Substitution by substitution: a minibinder against a Shewanella DUF2726 protein

The target is a DUF2726 domain-containing protein from Shewanella, and the sequence used here may cover just one domain of it.

Target sequence: MVDATVSIKPHLLDKESMHFLKSLKSIASNRYDVLYGASLVNVVDIDDSIKNHEEVQDFMEHCHLDYVVVDNESSAVKLVVSDPDASSDEQMKFVEKCLDYIGVQFIKLDKDKHCDEALLRNALAA

The binding site consists of helical surfaces and a neighboring loop, where hydrophobic side chains lie among charged ones. The binder is a helical miniprotein of 83 residues.

Starting design: RRRRWRRSDAEVSRTLRDRLSSALAAVRRLRRRAGRGITAEERRAALSLAVLVLYYGSLASRYGIDADEVLDEAEELVRELRD

The predicted pose of the binder on its target:
């Protein structure tokens, strides 16, 4: 059987994810932009003088970040929010530690794809 | 159902042990440097090395290899760079 068909997916985000995205954008207000679907390699740079850096970069390309909140003026990443169930435990631990090392806050969604609004407001106020 | 050819677990484990040993030596060298003042470029290289160690630690866990020593040393390096 030859699978020669390519088709477009009807939805980028499911309804729960769209609800969260709208809430996050409302909290971000005019100061921040919210980007969906980045990869860790877009946020973390690794020095190419380090042996095997290409292998680490390849791994980081597959470490997905669901929501990236960036400061409109500086373009600096302020906060990352991700669904832990969308990634392997190994990928999620790696993302969490990498973001901690570079000083970027990381918030994990609960299984209903929600998180405490006060937590988000506090992260962005800092 | 078709299996893809892959490196043997023994080959991966041997390579990973060598990489962990080399990374530990590099982390220790940078920790000694951090105590005497470190340039911004050396700081970036050290953070990159700590990320590399996290990557090796992730693989080590998958193959049952103990990476605690190098992971602990890398975490200390990151903490020292913050101070």
């Amino acid at each position: 059987m030859v699978d020669a068909t390519v088709s477009i997916k009807p939805h980028l985000l499911d309804k729960e994810s769209m609800h969260f995205l709208k809430s996050l954008k409302s909290i971000a207000s005019n100061r921040y932009d919210v980007l969906y679907g980045a990869s860790l390699v877009n946020v973390v740079d690794i020095d190419d003088s380090i042996k095997n850096h290409e292998e680490v970069q390849d791994f980081m390309e597959h470490c997905h970040l669901d929501y990236v909140v960036v400061d409109n003026e500086s373009s600096a990443v302020k906060l990352v929010v991700s669904d832990p169930d969308a990634s392997s435990d190994e990928q999620m631990k790696f993302v969490e530690k990498c973001l901690d090392y570079i000083g970027v806050q990381f918030i994990k969604l609960d299984k209903d794809k929600h998180c405490d609004e006060a937590l988000l407001r506090n992260a962005l106020a800092a | 159902r078709r299996r893809r050819w892959r490196r043997s677990d023994a080959e991966v484990s041997r390579t990973l042990r060598d990489r962990l040993s080399s990374a530990l030596a590099a982390v220790r060298r940078l920790r000694r440097r951090a105590g005497r003042g470190i340039t911004a470029e050396e700081r970036r290289a050290a953070l990159s090395l700590a990320v590399l160690v996290l990557y090796y630690g992730s693989l080590a866990s998958r193959y049952g290899i103990d990476a605690d020593e190098v992971l602990d040393e890398a975490e200390e390096l990151v903490r020292e760079l913050r101070d």

All structures here are predictions, and every effect on binding is computed from their interfaces rather than measured.

The binder's second helix supplies most of the starting interface. Its S48 and L52 meet the target loop around I50, and its Y56 hydrogen-bonds to target N52. Binder A50, V51, L54 and Y55 cover a patch that includes target F59, F94, C98 and Y101. Around them, binder R19, R62, E75 and R82 form salt bridges with target E55, E90, K97 and D100, respectively. Each round makes substitutions in the binder and compares the result with the current lead, initially the starting design.

Round 1 tests V78->M, which is predicted to be neutral. In the third helix, methionine rests against target Y101 just as valine does. Elsewhere, binder L47 gains contact with target I102 while binder Y55 loses target F94. The longer side chain brings no net advantage, and valine stays.

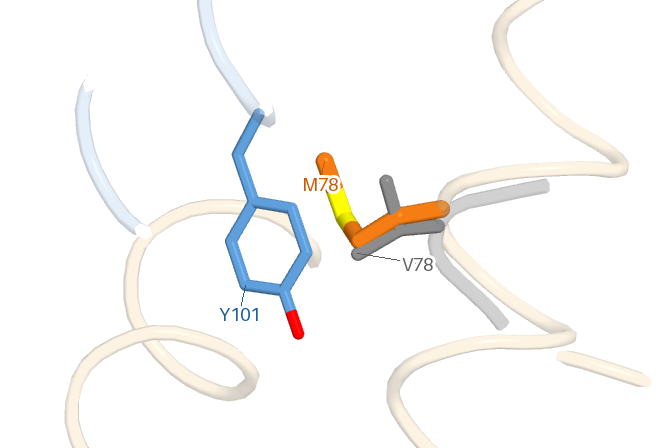
V78->M beside target Y101, with the old side chain in gray, the new one in orange and target residues in blue. The close-ups each come from a single predicted structure, whose polar contacts are dashed; the text follows the consensus of the predictions, so the two can differ.

Round 2 combines Y55->F with E75->R, and the pair ranks lower. Phenylalanine preserves the packing against target E55, V56, F59 and F94, but lacks the hydroxyl that hydrogen-bonds to E55. Arginine at 75 replaces a salt bridge to target K97 with a like charge and only grazes target Y101. Either loss could be responsible, and neither substitution is kept.

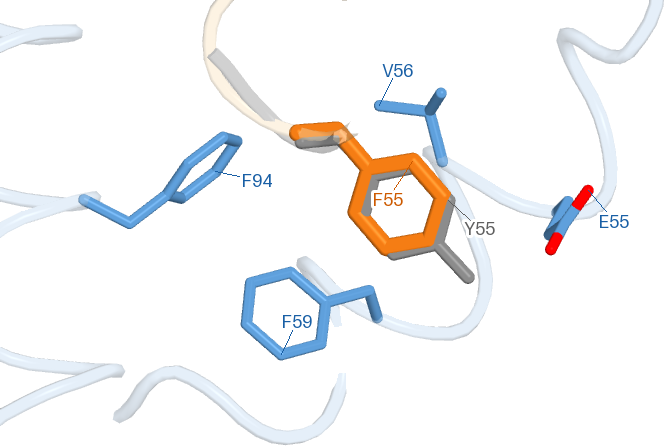
Y55->F with target E55, V56, F59 and F94.

In round 3, L54->M and R82->K together are strongly disfavored by the calculation. Methionine reaches the same target residues as leucine: F94, K97, C98 and Y101. Lysine, however, loses both the salt bridge and the backbone hydrogen bond that arginine makes with target D100. Arginine's broad guanidinium group may be needed there, although a poorer fit of methionine could also contribute.

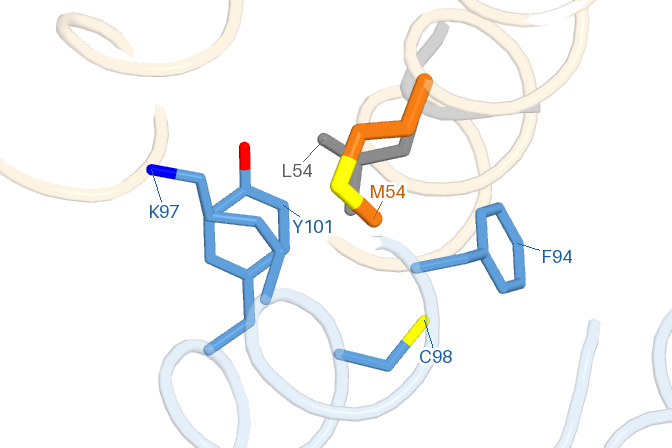
L54->M with target F94, K97, C98 and Y101.

Round 4 introduces A50->Y and L52->I, a combination predicted to be very harmful. Tyrosine touches target Y101, as alanine already does, while isoleucine keeps target I50 but loses V56. The neighbors rearrange too: binder L54 loses target Y101, and binder Y56 switches its hydrogen bond from target N52 to E55. Extra bulk at 50 or altered branching at 52 may be shifting the helix.

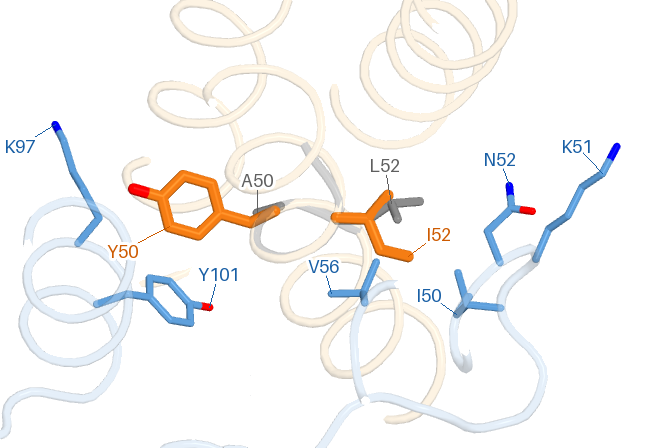
L52->I and A50->Y with target I50, K51, N52, V56, K97 and Y101.

Round 5 makes L52->S alone, and the variant ranks far worse. The small, polar serine still touches target I50 but no longer reaches V56. Binder S48 also loses target I50 and its hydrogen bond to the backbone of target D47, and binder Y55 loses its bond to target E55. A hydrophobic side chain at 52 seems to help seat this whole stretch of helix.

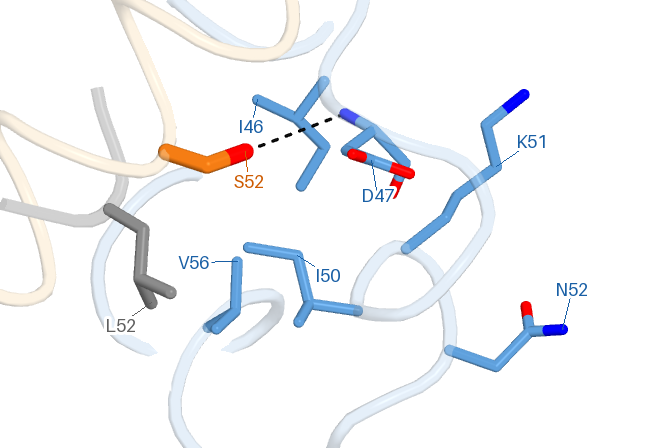
L52->S with target I46, D47, I50, K51, N52 and V56.

Round 6 tries V51->I, which is predicted to be beneficial. Valine lies against target F94 and C98, whereas isoleucine keeps C98 and trades F94 for I46 in the target loop. The added carbon plausibly fills hydrophobic space between loop and helix while preserving valine's branched shape. This variant becomes the current lead.

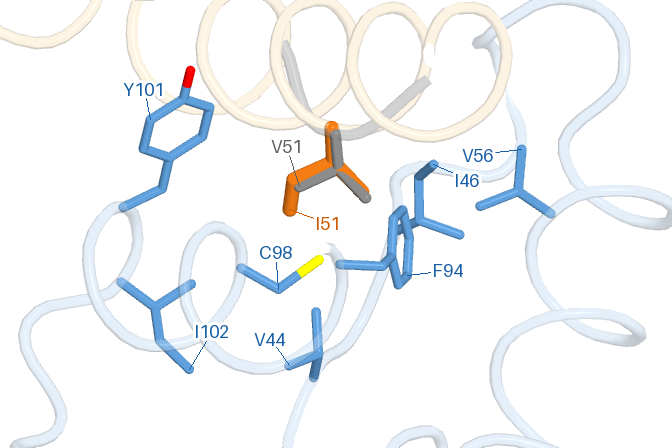
V51->I with target V44, I46, V56, F94, C98, Y101 and I102.

With S48->R and L59->K in round 7, the ranking is essentially unchanged. Arginine forms a salt bridge with target D47 but gives up serine's backbone hydrogen bond there and its contact with target I50. Lysine, replacing a leucine at the fringe of the interface, pairs with target E55, while binder R19 loses that same partner. The new charge pairs appear merely to replace existing interactions, and the current lead stands.

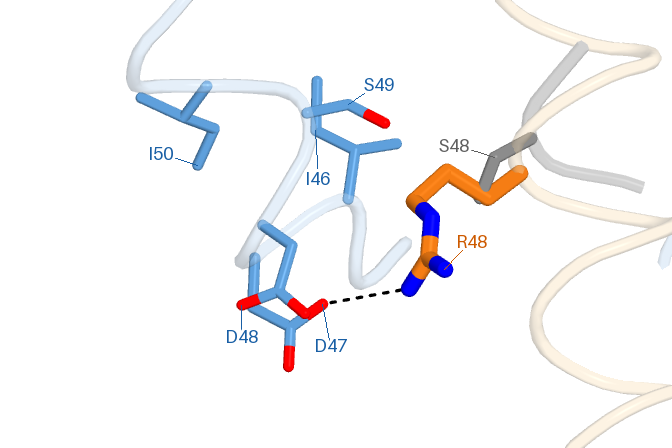
S48->R with target I46, D47, D48, S49 and I50.

Round 8 pairs I51->K with L54->Y, and the predicted effect is severely deleterious. The variant cannot be placed reliably on the target, so its contacts cannot be read. In the current lead, both positions pack around target C98. Burying a charge at 51 or fitting a ring at 54 could each be costly.

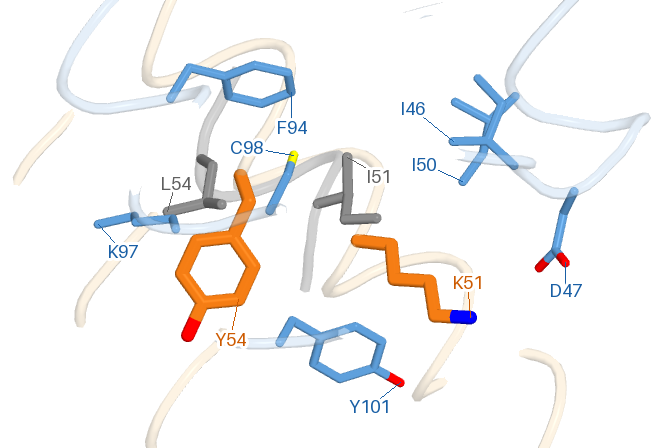
I51->K and L54->Y with target I46, D47, I50, F94, K97, C98 and Y101.

In round 9, L52->V plus S58->Q is predicted to be harmless, though no improvement. In the current lead, binder L52 touches target I50 but not V56, and valine touches both. Serine at 58 lies against target E90, and glutamine adds a hydrogen bond to it and contact with target F94. Added contacts evidently do not guarantee a better rank, and the pair is set aside.

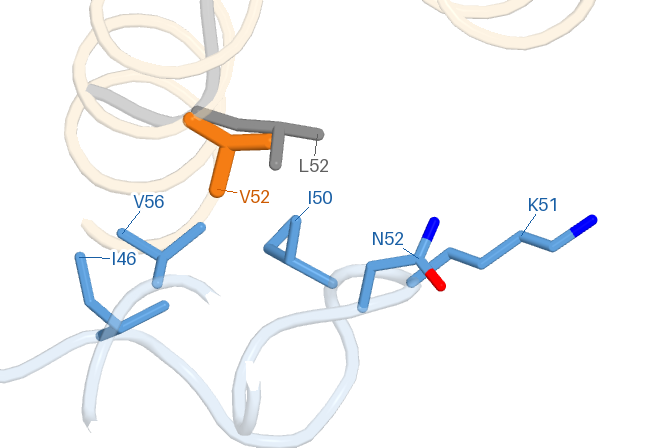
L52->V with target I46, I50, K51, N52 and V56.

Round 10 changes Y56->K, which the calculation heavily disfavors. Lysine still hydrogen-bonds to target N52, so that bond alone does not explain tyrosine's value. Binder S48 loses target I50 and binder S58 loses target E90, suggesting that the ring helps position the helix. A positive charge may also be unwelcome near target K51.

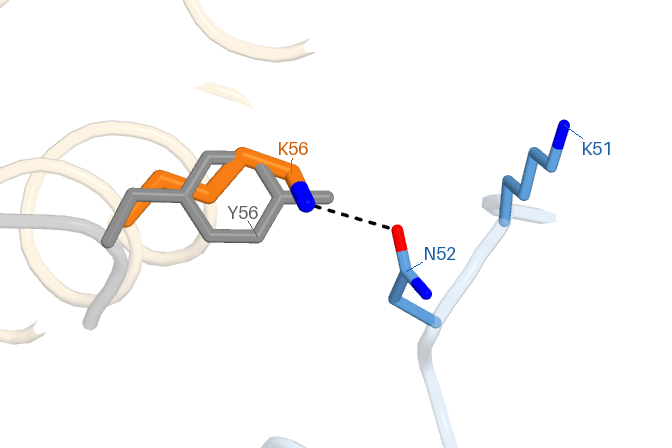
Y56->K with target K51 and N52.

Round 11 combines L52->V with L59->I and ranks about level with the current lead. Valine again meets target I50 and V56. Isoleucine at 59 loses leucine's faint contact with target E55 and E90, and binder Y55 slips off target F94. Neither substitution is adopted, but position 52 appears to accept a smaller side chain that is still hydrophobic.

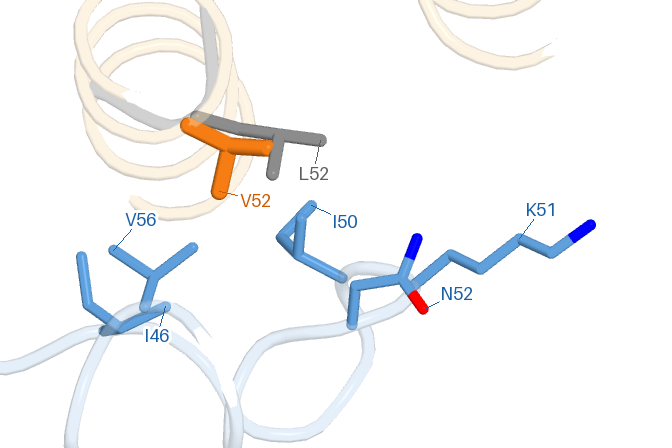
L52->V with target I46, I50, K51, N52 and V56.

Round 12 brings W5->Y and S58->M, which together are predicted to be helpful. Position 5, in the binder's N-terminal loop, has no lasting contact with the target in either form. Methionine at 58 keeps serine's contact with target E90 and extends to F59, offering a flexible nonpolar chain to an aromatic ring. That makes it the likelier contributor, although the pair is not tested separately. Both substitutions join I51 in the current lead.

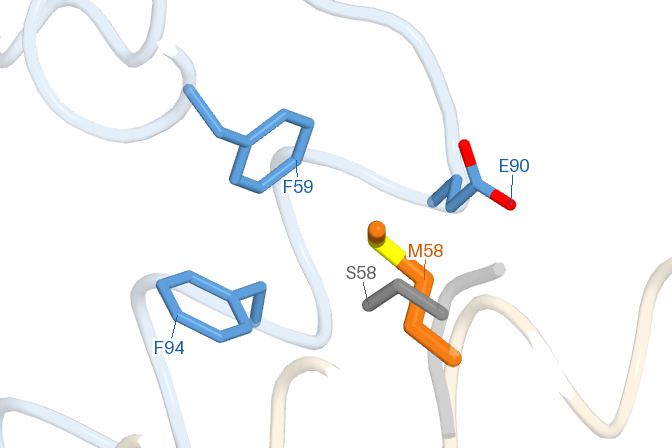
S58->M with target F59, E90 and F94.

R2->I, in round 13, is predicted to be neutral. Neither arginine nor isoleucine engages the target from this N-terminal position, which probably explains why so different a side chain matters so little. Arginine remains.

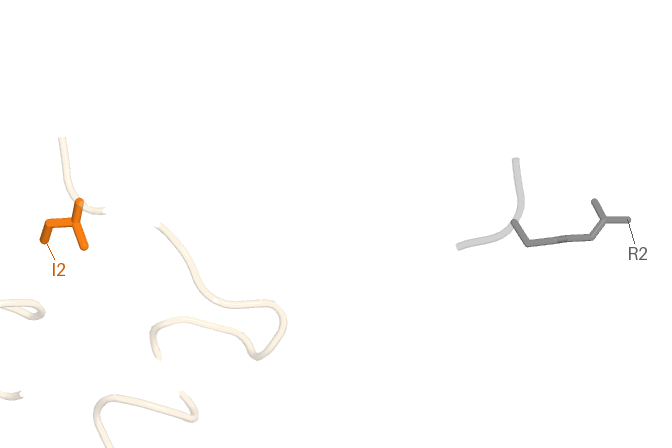
R2->I, with the old binder laid onto the new pose and no target residue near enough to draw.

Round 14 tests L49->A, and the design ranks lower. Leucine only brushes target I50, and alanine makes no stable contact. Binder S48 loses target I50, binder R19 replaces Y56 as the hydrogen-bond partner of target N52, and binder R44 gains a salt bridge to target D45. Leucine may support the binding helix indirectly, since its own contact seems too slight to explain the drop.

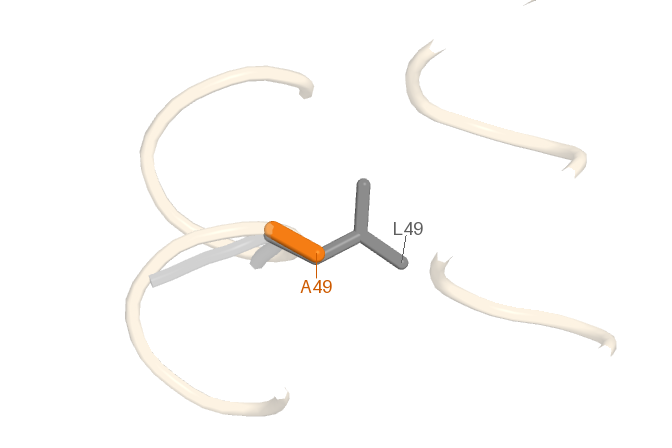
L49->A, with no target residue near enough to draw.

Round 15 applies Y55->N and Y56->Q, and the variant ranks much worse, with no dependable binding pose. In the current lead, binder Y55 spreads over target V56, F59 and F94 and bonds to E55, while binder Y56 bonds to target N52. Amides can form hydrogen bonds too, but presumably cannot replace the surface and rigidity of the rings.

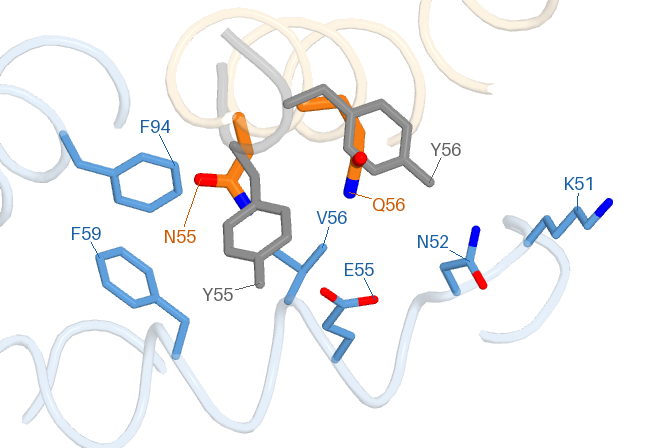
Y55->N and Y56->Q laid onto the earlier design's pose, with target K51, N52, E55, V56, F59 and F94.

In round 16, R1->S is neither favored nor disfavored. The binder's first residue has no persistent target contact before or after, so its charge appears dispensable. The current lead is retained.

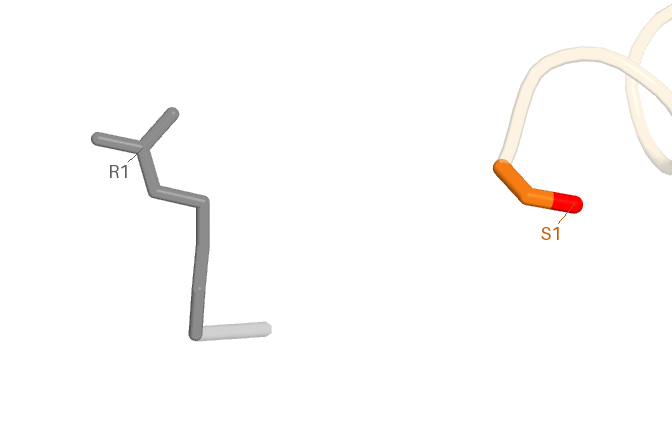
R1->S, with the old binder laid onto the new pose and no target residue near enough to draw.

Round 17 makes L54->W, which is predicted to be highly deleterious. Tryptophan keeps target F94 and K97 but loses leucine's contacts with C98 and Y101. Binder I51 picks up target F94, while binder S48 loses target I50. The large, rigid ring probably cannot settle into the space leucine fills, and this time the penalty belongs to position 54 alone.

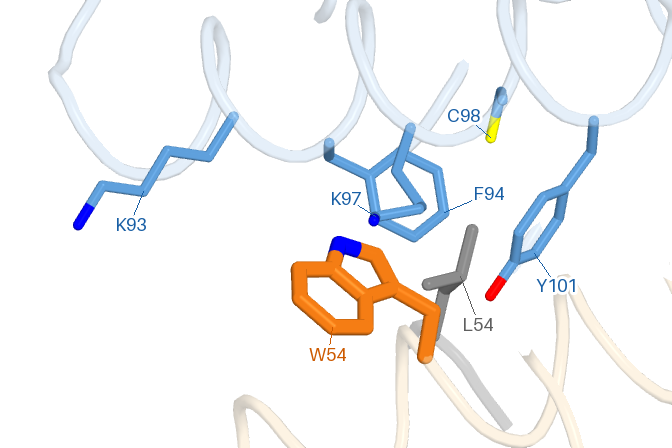
L54->W with target K93, F94, K97, C98 and Y101.

Round 18 tries M58->K, and the calculation disfavors it. Lysine keeps the contacts with target F59 and E90 and even adds a salt bridge to E90, while binder L52 regains target V56. The contacts alone do not explain the decline. Pulling a charge out of water beside F59 may cost more than the bridge returns, particularly as binder R62 already pairs with E90.

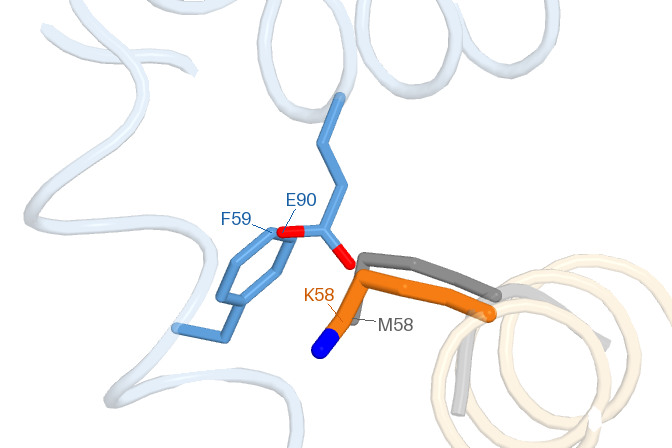
M58->K with target F59 and E90.

Round 19 combines R2->I with E75->D, for a predicted neutral result. Position 2 again stays clear of the target. The shorter aspartate preserves the salt bridge to target K97, and also touches and hydrogen-bonds to target Y101. Either acid seems adequate here, and the pair is not carried forward.

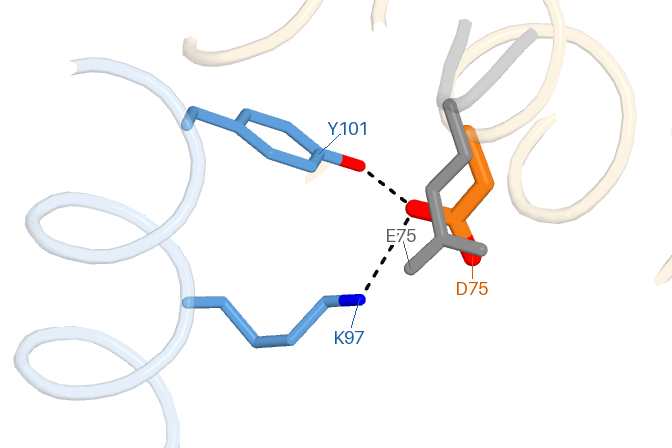
E75->D with target K97 and Y101.

The best design overall is the lead from round 12, carrying W5->Y, V51->I and S58->M. It ranks higher than the starting design, and its interface is predicted with confidence.

Final design: RRRRYRRSDAEVSRTLRDRLSSALAAVRRLRRRAGRGITAEERRAALSLAILVLYYGMLASRYGIDADEVLDEAEELVRELRD

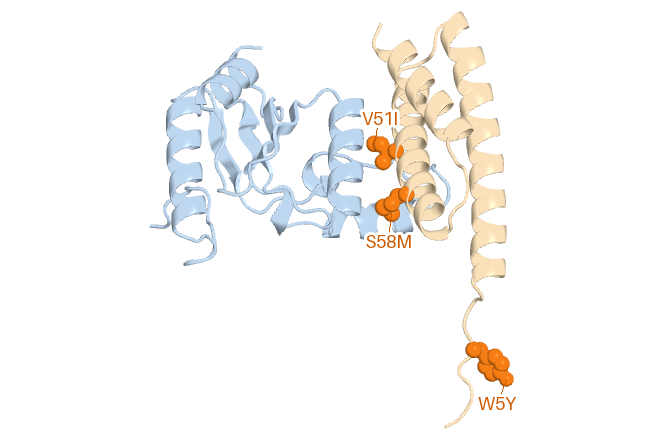
The final complex, with the target in pale blue, the binder in pale orange and side chains that differ from the start as orange spheres.

Against this target, the predictions favor a helix with closely fitted hydrophobic side chains. On the binder, that means isoleucine at 51 against target I46 and C98, leucine at 54 among target F94, K97, C98 and Y101, and methionine at 58 beside target F59. Position 52 suits leucine or, apparently, valine against target I50, and leucine is preferred to alanine at 49. Tyrosines at binder 55 and 56 supply rings along with hydrogen bonds to target E55 and N52.

At the rim, the favored designs keep an acid at binder 75 for target K97 and arginine at binder 82 for target D100, though the evidence comes from paired substitutions. Binder positions 1 and 2 look permissive. The calculations argue against tryptophan at 54, serine at 52, lysine at 56 or 58, and replacing both tyrosines with amides. They also caution against lysine at 51 and tyrosine at 50 or 54, each tested only in combination. Better nonpolar fit is predicted to help more here than additional salt bridges.